The target is a bacterial methenyltetrahydrofolate cyclohydrolase.

Target sequence: MPPAKDVDGVSFSQQGRLALGQPDIAPSTPLGGLLLLRHYGIEVAGRHAVVIGRSPVVGRPLALLLLAADATVTICHSRTRNLADITRQADILLAAAGQPGLVTPDMVKPGTVVVDFGVSVIDGKLVGDVDPAVSERAGALTPVPGGTGPVTTAGLACNLLHLAGLWPDWPPR

Starting nanobody, numbered sequentially along the chain: DVQLQASGGGSVQAGGSLRLSCVASQNIIGISYVGWYRQVPGSQRERVALIGGGAIRYAGSVEGRFTISRDNAKNSIYLQMNNLKPEDSAVYYCRAFNFLNYWGQGTQVTVSS

Modelled complex:
């Protein structure tokens, strides 16, 4: 995909820029997560952000966006040993593994900000990576559906404005 | 600034029914995890019913007797409580959770034997 037509920031060129700390645009799903945190006034800089998942569309660019925003980032995946011990350290836990119900209440410390990027279909319904009961322990949790989806659309629109030259300060740091 | 207004509580004899309602001040019910919780004095607030994650979850003590539902067009959450027992007496709180946690003010349910 040519970089000029990559409005969702998934090309090698766009992801390479992000990895080098020189982002032009970024994938809309993880970018939507950052926009959501910013909207709610959640400081990312200096916080321990734990990302579960490392896909090129969500987990990897998400970790790089968090790093660019001065977070301390831990990246976890299906081969991570003792995942719950790691996730309990998170100030911000971001689930992007595509595994329904992976994150349970015992995997977060009280007050953790949890962003659920998981979207799976089970019996015709959308299900996230985070057990809804986590909402009873977390300080904040995005639901599925209704959490990151609308902000992903906003992220795509902002990418388009930036590429059109109408928003040169995009993406936000 | 989202407010939840719970209503429908009251006194009823054992075996009776009540229907609790909860109306949100903003159009958030369709994009939230929603539920009902209850608390008796001296105890922790306990989950009664939760809609989220593609499923409905009930406390074992109320399963088969209580039904949670929502009406996204009316921005409302409901709890139909049938075959009420004295141990169901509590203050019932509705909850909507869309990134932030929103609680209703509570409505008292009292079941006499």
């Amino acid at each position: 995909m040519p970089p000029a037509k990559d409005v969702d920031g998934v090309s090698f060129s766009q992801q390479g820029r992000l990895a080098l700390g020189q982002p032009d645009i970024a994938p809309s799903t993880p970018l939507g997560g950052l926009l959501l945190l910013r909207h709610y006034g959640i400081e990312v800089a200096g916080r321990h952000a734990v990302v579960i998942g490392r896909s090129p569309v969500v987990g990897r660019p998400l970790a790089l966006l968090l790093l660019a925003a001065d977070a301390t980032v831990t990246i976890c995946h299906s081969r991570t040993r003792n995942l719950a011990d790691i996730t309990r350290q998170a100030d911000i836990l971001l689930a992007a593994a595509g595994q329904p119900g992976l994150v349970t209440p015992d995997m977060v410390k009280p007050g953790t900000v949890v962003v659920d990027f998981g979207v799976s279909v089970i019996d015709g319904k959308l299900v996230g990576d985070v057990d809804p009961a986590v909402s009873e322990r977390a300080g904040a949790l995005t639901p599925v559906p209704g959490g990151t989806g609308p902000v992903t659309t906003a992220g795509l629109a902002c990418n388009l404005l930036h590429l059109a030259g109408l928003w040169p300060d995009w993406p936000p740091r | 600034d989202v407010q939840l207004q719970a209503s429908g509580g009251g006194s009823v004899q054992a075996g009776g029914s009540l229907r609790l309602s909860c109306v949100a001040s903003q159009n958030i019910i369709g994009i939230s995890y929603v539920g009902w919780y209850r608390q008796v004095p001296g105890s922790q607030r306990e989950r009664v019913a939760l809609i989220g994650g593609g499923a409905i979850r009930y406390a074992g003590s109320v399963e088969g007797r209580f039904t949670i539902s929502r009406d996204n067009a009316k921005n409302s959450i409901y709890l139909q409580m049938n075959n009420l027992k004295p141990e169901d007496s509590a203050v019932y709180y509705c909850r909507a959770f869309n990134f932030l946690n929103y609680w209703g003010q509570g409505t008292q349910v009292t079941v006499s034997s």

Every structure and binding outcome described here is computed, and none has been measured.

The first variant, Y33S, changes a CDR1 tyrosine that rests against target P132, L141 and P143 and hydrogen-bonds to the backbone of V144. Predicted binding is much weaker than for the starting design, which remains the reference, meaning the best design so far. The variant has no reliable placement on the target. Serine keeps a hydroxyl, but it is probably too short to reach the same backbone or cover the nonpolar surface under the ring.

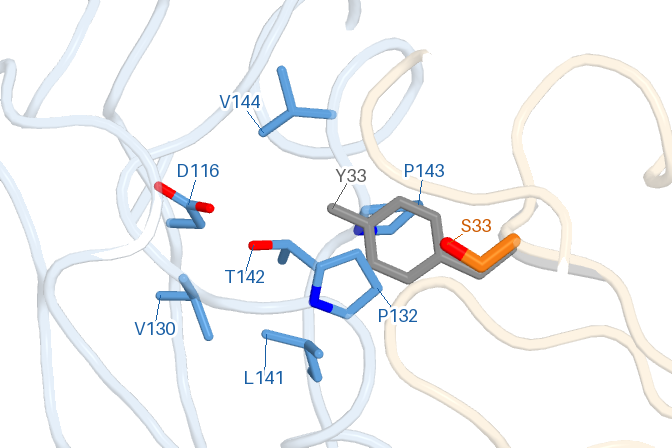
Y33S laid onto the reference pose, with the old side chain in gray, the new one in orange, and target residues including P132, L141, P143 and V144 in blue. These views use one predicted model apiece and draw its polar contacts as dashes; the text follows the consensus of the predictions, so the two can differ.

Y33W puts a larger aromatic side chain in place of the same tyrosine, beside target P132, L141 and P143. This variant is far inferior by the score, and its binding position is uncertain. Aromatic character alone does not seem to be enough: the indole may be too broad for the site, and it cannot make a hydrogen bond from where the tyrosine hydroxyl sits.

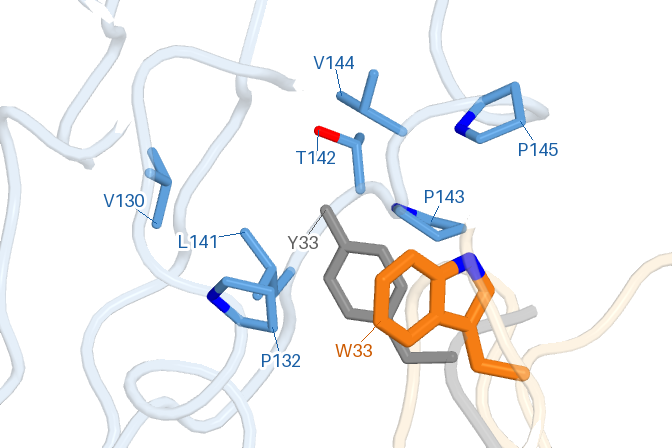
Y33W beside target P132 and the stretch from L141 to P145.

In CDR3, F97Y adds a hydroxyl to a ring that contacts target S135, A140 and L141. The change is expected to reduce affinity sharply, and it leaves no dependable model of the complex. One possible reason is that the tip of the ring has little spare room, or no partner to compensate a hydroxyl for leaving water.

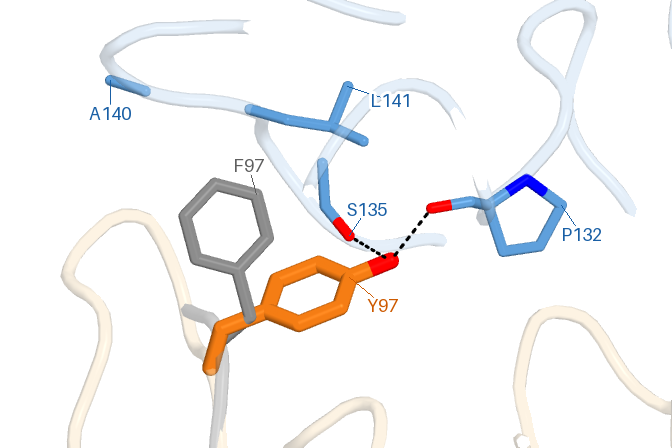
F97Y with target P132, S135, A140 and L141.

L50I alters a CDR2 leucine that leans on target P132. Predicted binding is far weaker, and the new contacts cannot be assigned with confidence. The two side chains have the same size and similar hydrophobicity, so shape is the likely cause. Isoleucine branches closer to the backbone, which could spoil the fit against the proline or disturb neighboring binder residues.

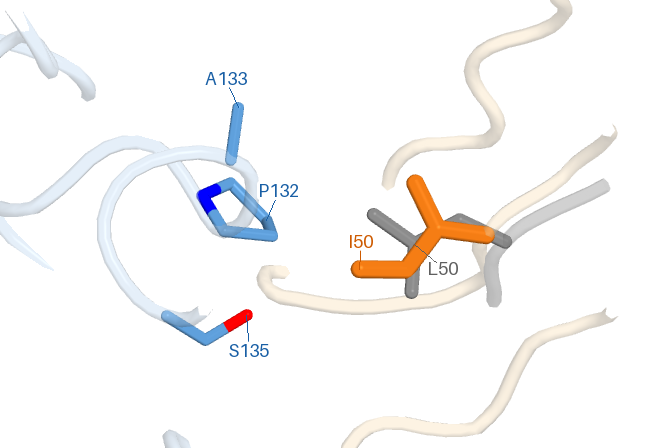
L50I near target P132, A133 and S135.

Y33Q offers a flexible amide in place of the ring that covers target P132, L141 and P143 and bonds to the V144 backbone. By the score it is greatly inferior to the reference. No convincing bound arrangement emerges. Glutamine can donate a hydrogen bond, but it presumably lacks the broad, rigid face that suits packing against prolines.

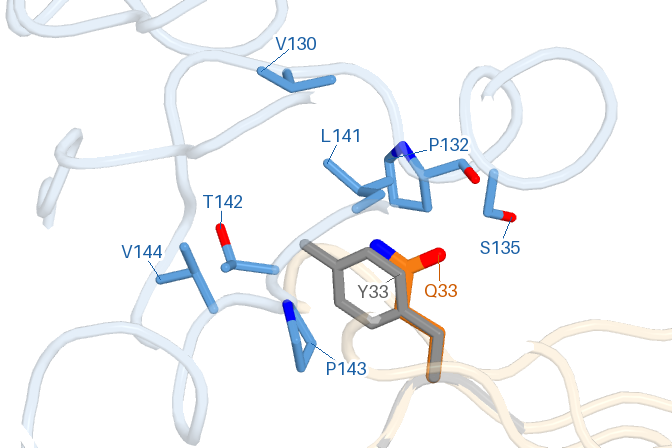
Y33Q superimposed on the reference pose, with target P132, S135, L141, P143 and V144.

Y33R tries a long, positively charged side chain where the tyrosine meets those same target prolines and L141. A large reduction in affinity is expected, and the nanobody again cannot be placed reliably. The tyrosine's partners are all uncharged, so an arginine here would probably have to shed water without gaining a salt bridge in return.

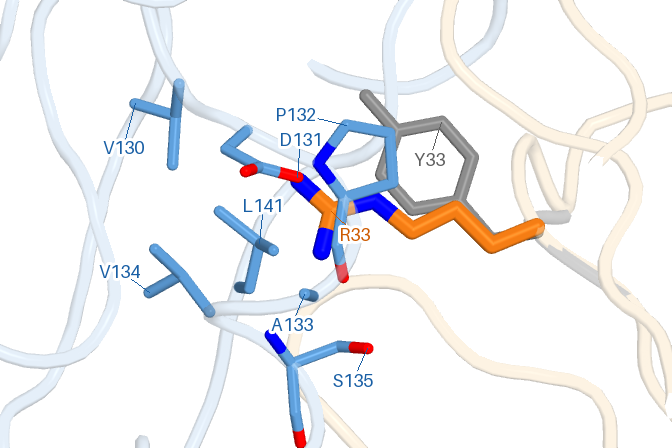
Y33R overlaid on the reference pose, with target V130 through S135 and L141.

R57N replaces a CDR2 arginine that forms a salt bridge with target D131. Predicted binding is about the same, and the starting design stays as the reference. The asparagine makes no lasting contact with the target, while binder R47, already paired with target E136, now also packs against it. The D131 bridge may be worth little, as is common for charge pairs exposed to water, or the added packing may offset its loss.

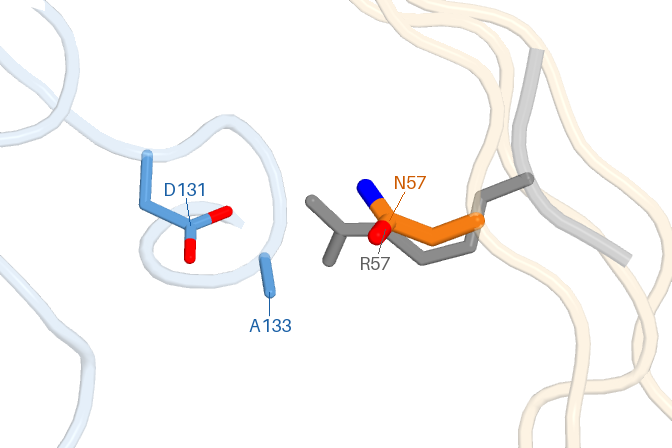
R57N with target D131 and A133.

Nearby in CDR2, A55R lengthens an alanine that has no consistent contact with the target. The variant is superior by the score and becomes the reference, so R55 is carried forward. In this model the arginine has no consistent target contact either, and the contacts therefore do not explain the gain.

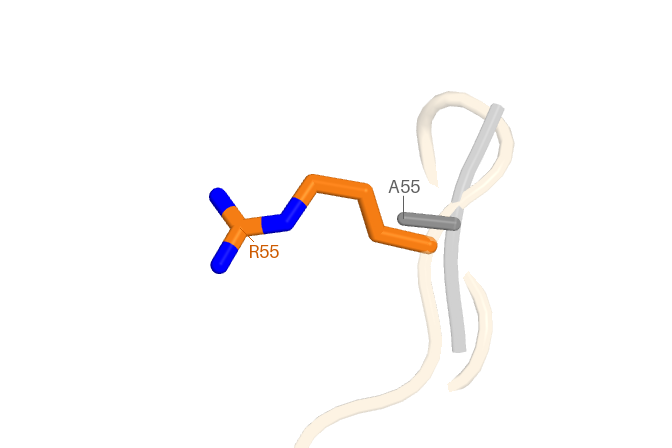
A55R on the binder, with no target residue close enough to be drawn.

N98G removes the side chain of a CDR3 asparagine that lies against target P143. Compared with the A55R reference, predicted binding is much weaker, and no trustworthy pose is found. Losing the proline contact may be part of the cost. Glycine also allows many more backbone conformations, which could loosen the loop between binder F97 and F99, two rings that both lie on the target.

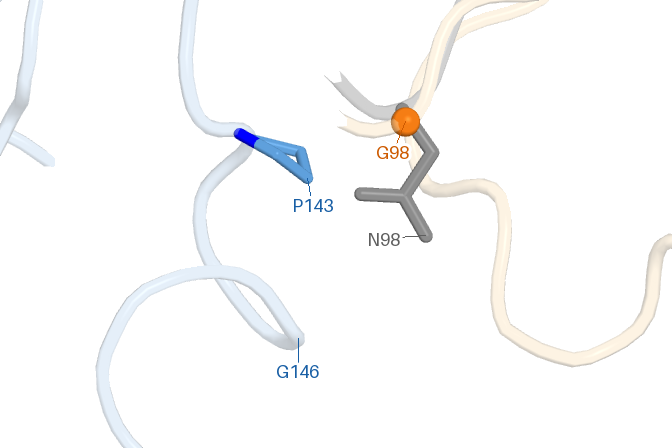
N98G beside target P143 and G146.

Two positions along CDR3, L100G removes a leucine side chain that touches target Y40. This change is expected to enhance affinity, and A55R+L100G becomes the reference. The glycine makes no steady contact itself, but the interface shifts around it. Binder Y33 gains packing against target S135 and T142, and its hydrogen bond moves from the backbone of V144 to that of T142. Binder R95 loses its packing and side-chain hydrogen bond with target S135, while keeping its bond to that residue's backbone. A plausible reading is that a small, flexible residue here lets the nanobody settle into a fit worth more than the lost contacts.

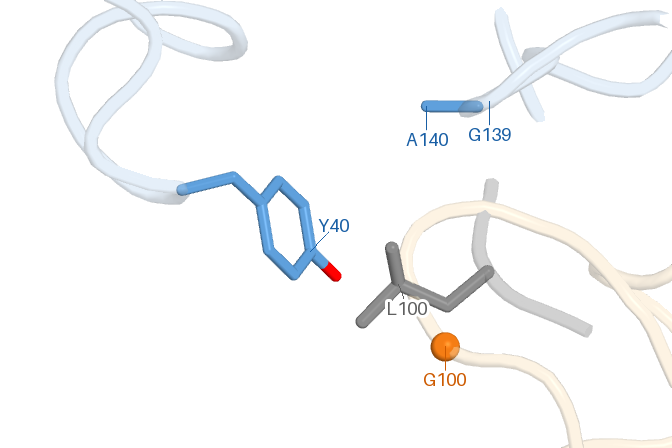
L100G with target Y40, G139 and A140.

L50F puts an aromatic ring in place of the CDR2 leucine that meets target P132. The result is far inferior to the new reference by the score, with no well-defined bound position. The ring may simply be too bulky. Taken with L50I, it suggests that this spot needs the particular shape of leucine as well as its hydrophobicity.

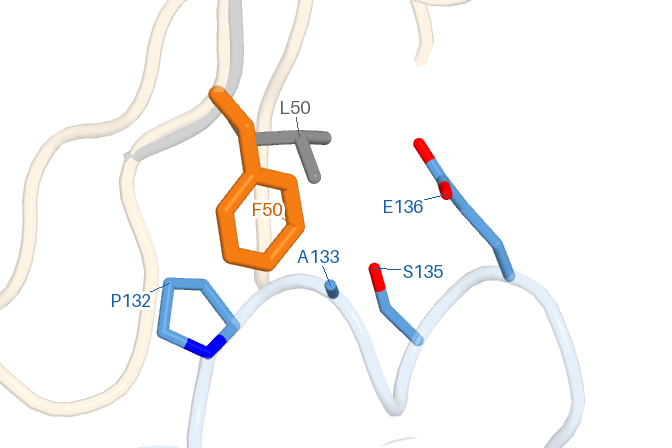
L50F laid onto the reference pose, near target P132, A133, S135 and E136.

F97I changes the CDR3 phenylalanine, which in the current reference spans target S135, A138, G139, A140 and L141. Predicted binding becomes much weaker, and the pose is too uncertain to read contacts from. Isoleucine is nonpolar too, but a short, branched side chain probably cannot lie along this run of mostly small residues as a flat ring does.

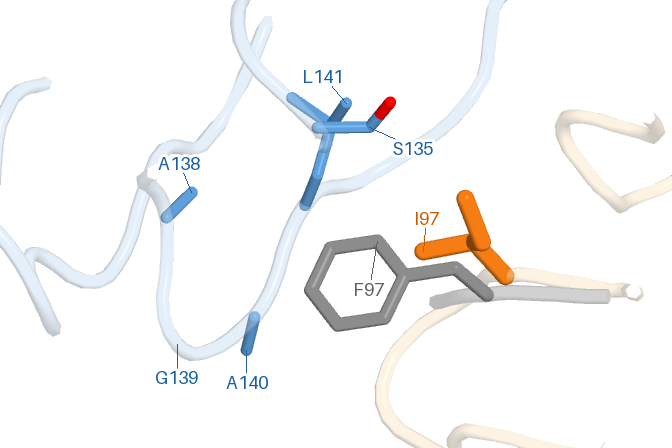
F97I with target S135 and A138 through L141.

In CDR1, I31F enlarges an isoleucine that only grazes target P143 and G146. Affinity is expected to be essentially unchanged, so the reference keeps I31. The phenylalanine brushes the same two residues just as lightly, and binder R55 loses a contact with target V127 that it makes in the current reference. Position 31 appears to lie at the rim of the interface, where extra bulk fits but finds little to hold.

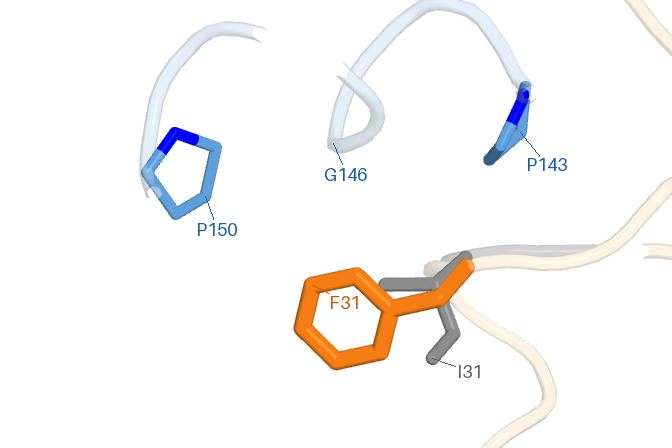
I31F near target P143, G146 and P150.

F97Q substitutes a polar amide for the ring that lies across target S135 and A138 through L141. By the score, the variant is inferior by a wide margin. The glutamine still touches S135 and forms a hydrogen bond to the A138 backbone, but the packing along A138 through L141 is gone. Binder F99 picks up contacts with target L37 and V113. These additions apparently cannot replace the surface that the ring covers, which agrees with the result for isoleucine.

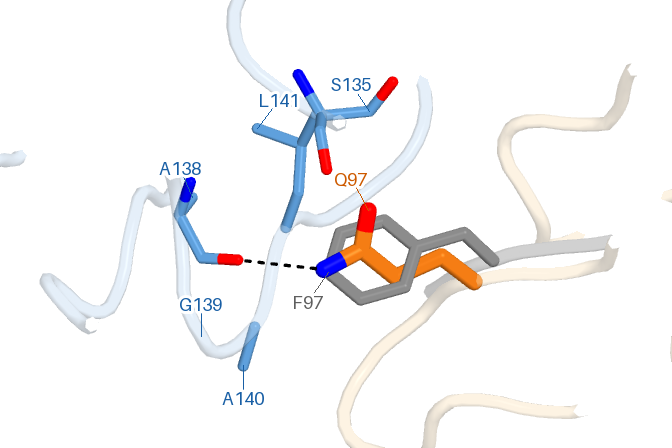
F97Q beside target S135, A138, G139, A140 and L141.

Y33L places an aliphatic side chain where the reference tyrosine contacts target P132, S135, L141, T142 and P143 and hydrogen-bonds to the T142 backbone. It is expected to reduce affinity greatly and is not kept. Leucine holds on to P132 and S135 but loses L141 through P143 along with the hydrogen bond, while binder F99 gains a contact with target L37. The likely lesson is that tyrosine bridges two segments of the target and leucine reaches only one.

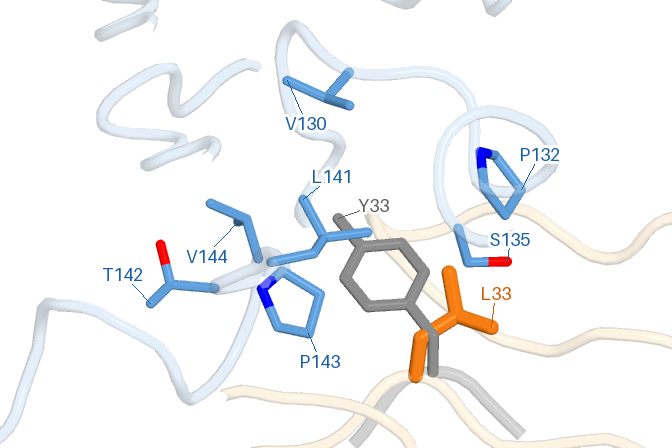
Y33L with target P132, S135 and L141 through V144.

The best design overall is A55R+L100G. Its predicted binding is much stronger than that of the starting nanobody, and its interface is modelled with moderate confidence.

Final sequence: DVQLQASGGGSVQAGGSLRLSCVASQNIIGISYVGWYRQVPGSQRERVALIGGGRIRYAGSVEGRFTISRDNAKNSIYLQMNNLKPEDSAVYYCRAFNFGNYWGQGTQVTVSS

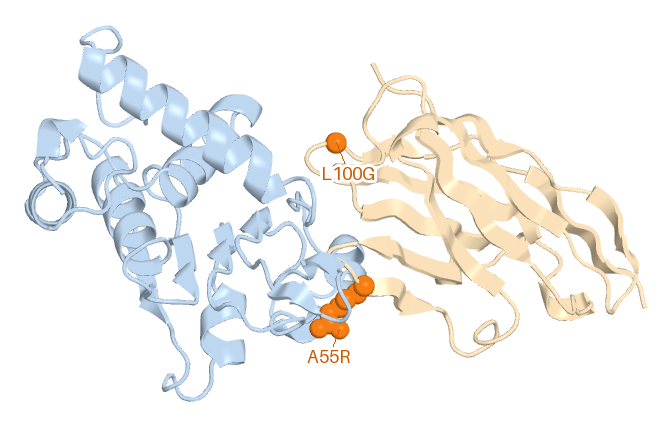
The whole final complex, with the target in pale blue, the binder in pale orange, and the changes A55R and L100G as orange spheres.

The predictions favor a binder that lays well-fitted aromatic rings over target P132, S135 and the loop from A138 to P143. Binder position 33 calls for tyrosine, whose ring spans the patch while its hydroxyl bonds to the target backbone. Serine, tryptophan, glutamine, arginine and leucine all give much weaker predicted binding. Position 97 calls for phenylalanine over tyrosine, isoleucine or glutamine, and position 50 for leucine over isoleucine or phenylalanine. Asparagine is strongly preferred to glycine at binder position 98, whose backbone pairs with that of target L141 in the final model.

Other contacts look worth preserving, although no variant tests them directly. Binder F99 sits among target L36, Y40, I42, A140 and T142. The framework residues Y37 and R47 hold target E136 by a hydrogen bond and a salt bridge, and binder R95 bonds to the backbone of target S135. Binder G53 and G54 make backbone hydrogen bonds with target G128 and V144, respectively.

The room for change lies around this core. The predictions favor glycine at binder position 100 and arginine at 55, which in the final model touches target P100, V127 and P132 and bonds to the P100 backbone, although its benefit appears before those contacts do. I31F and R57N are tolerated without a predicted gain. What the predictions warn against is reshaping the side chains at 33, 50 and 97, even by changes that look conservative, or stripping the side chain from 98.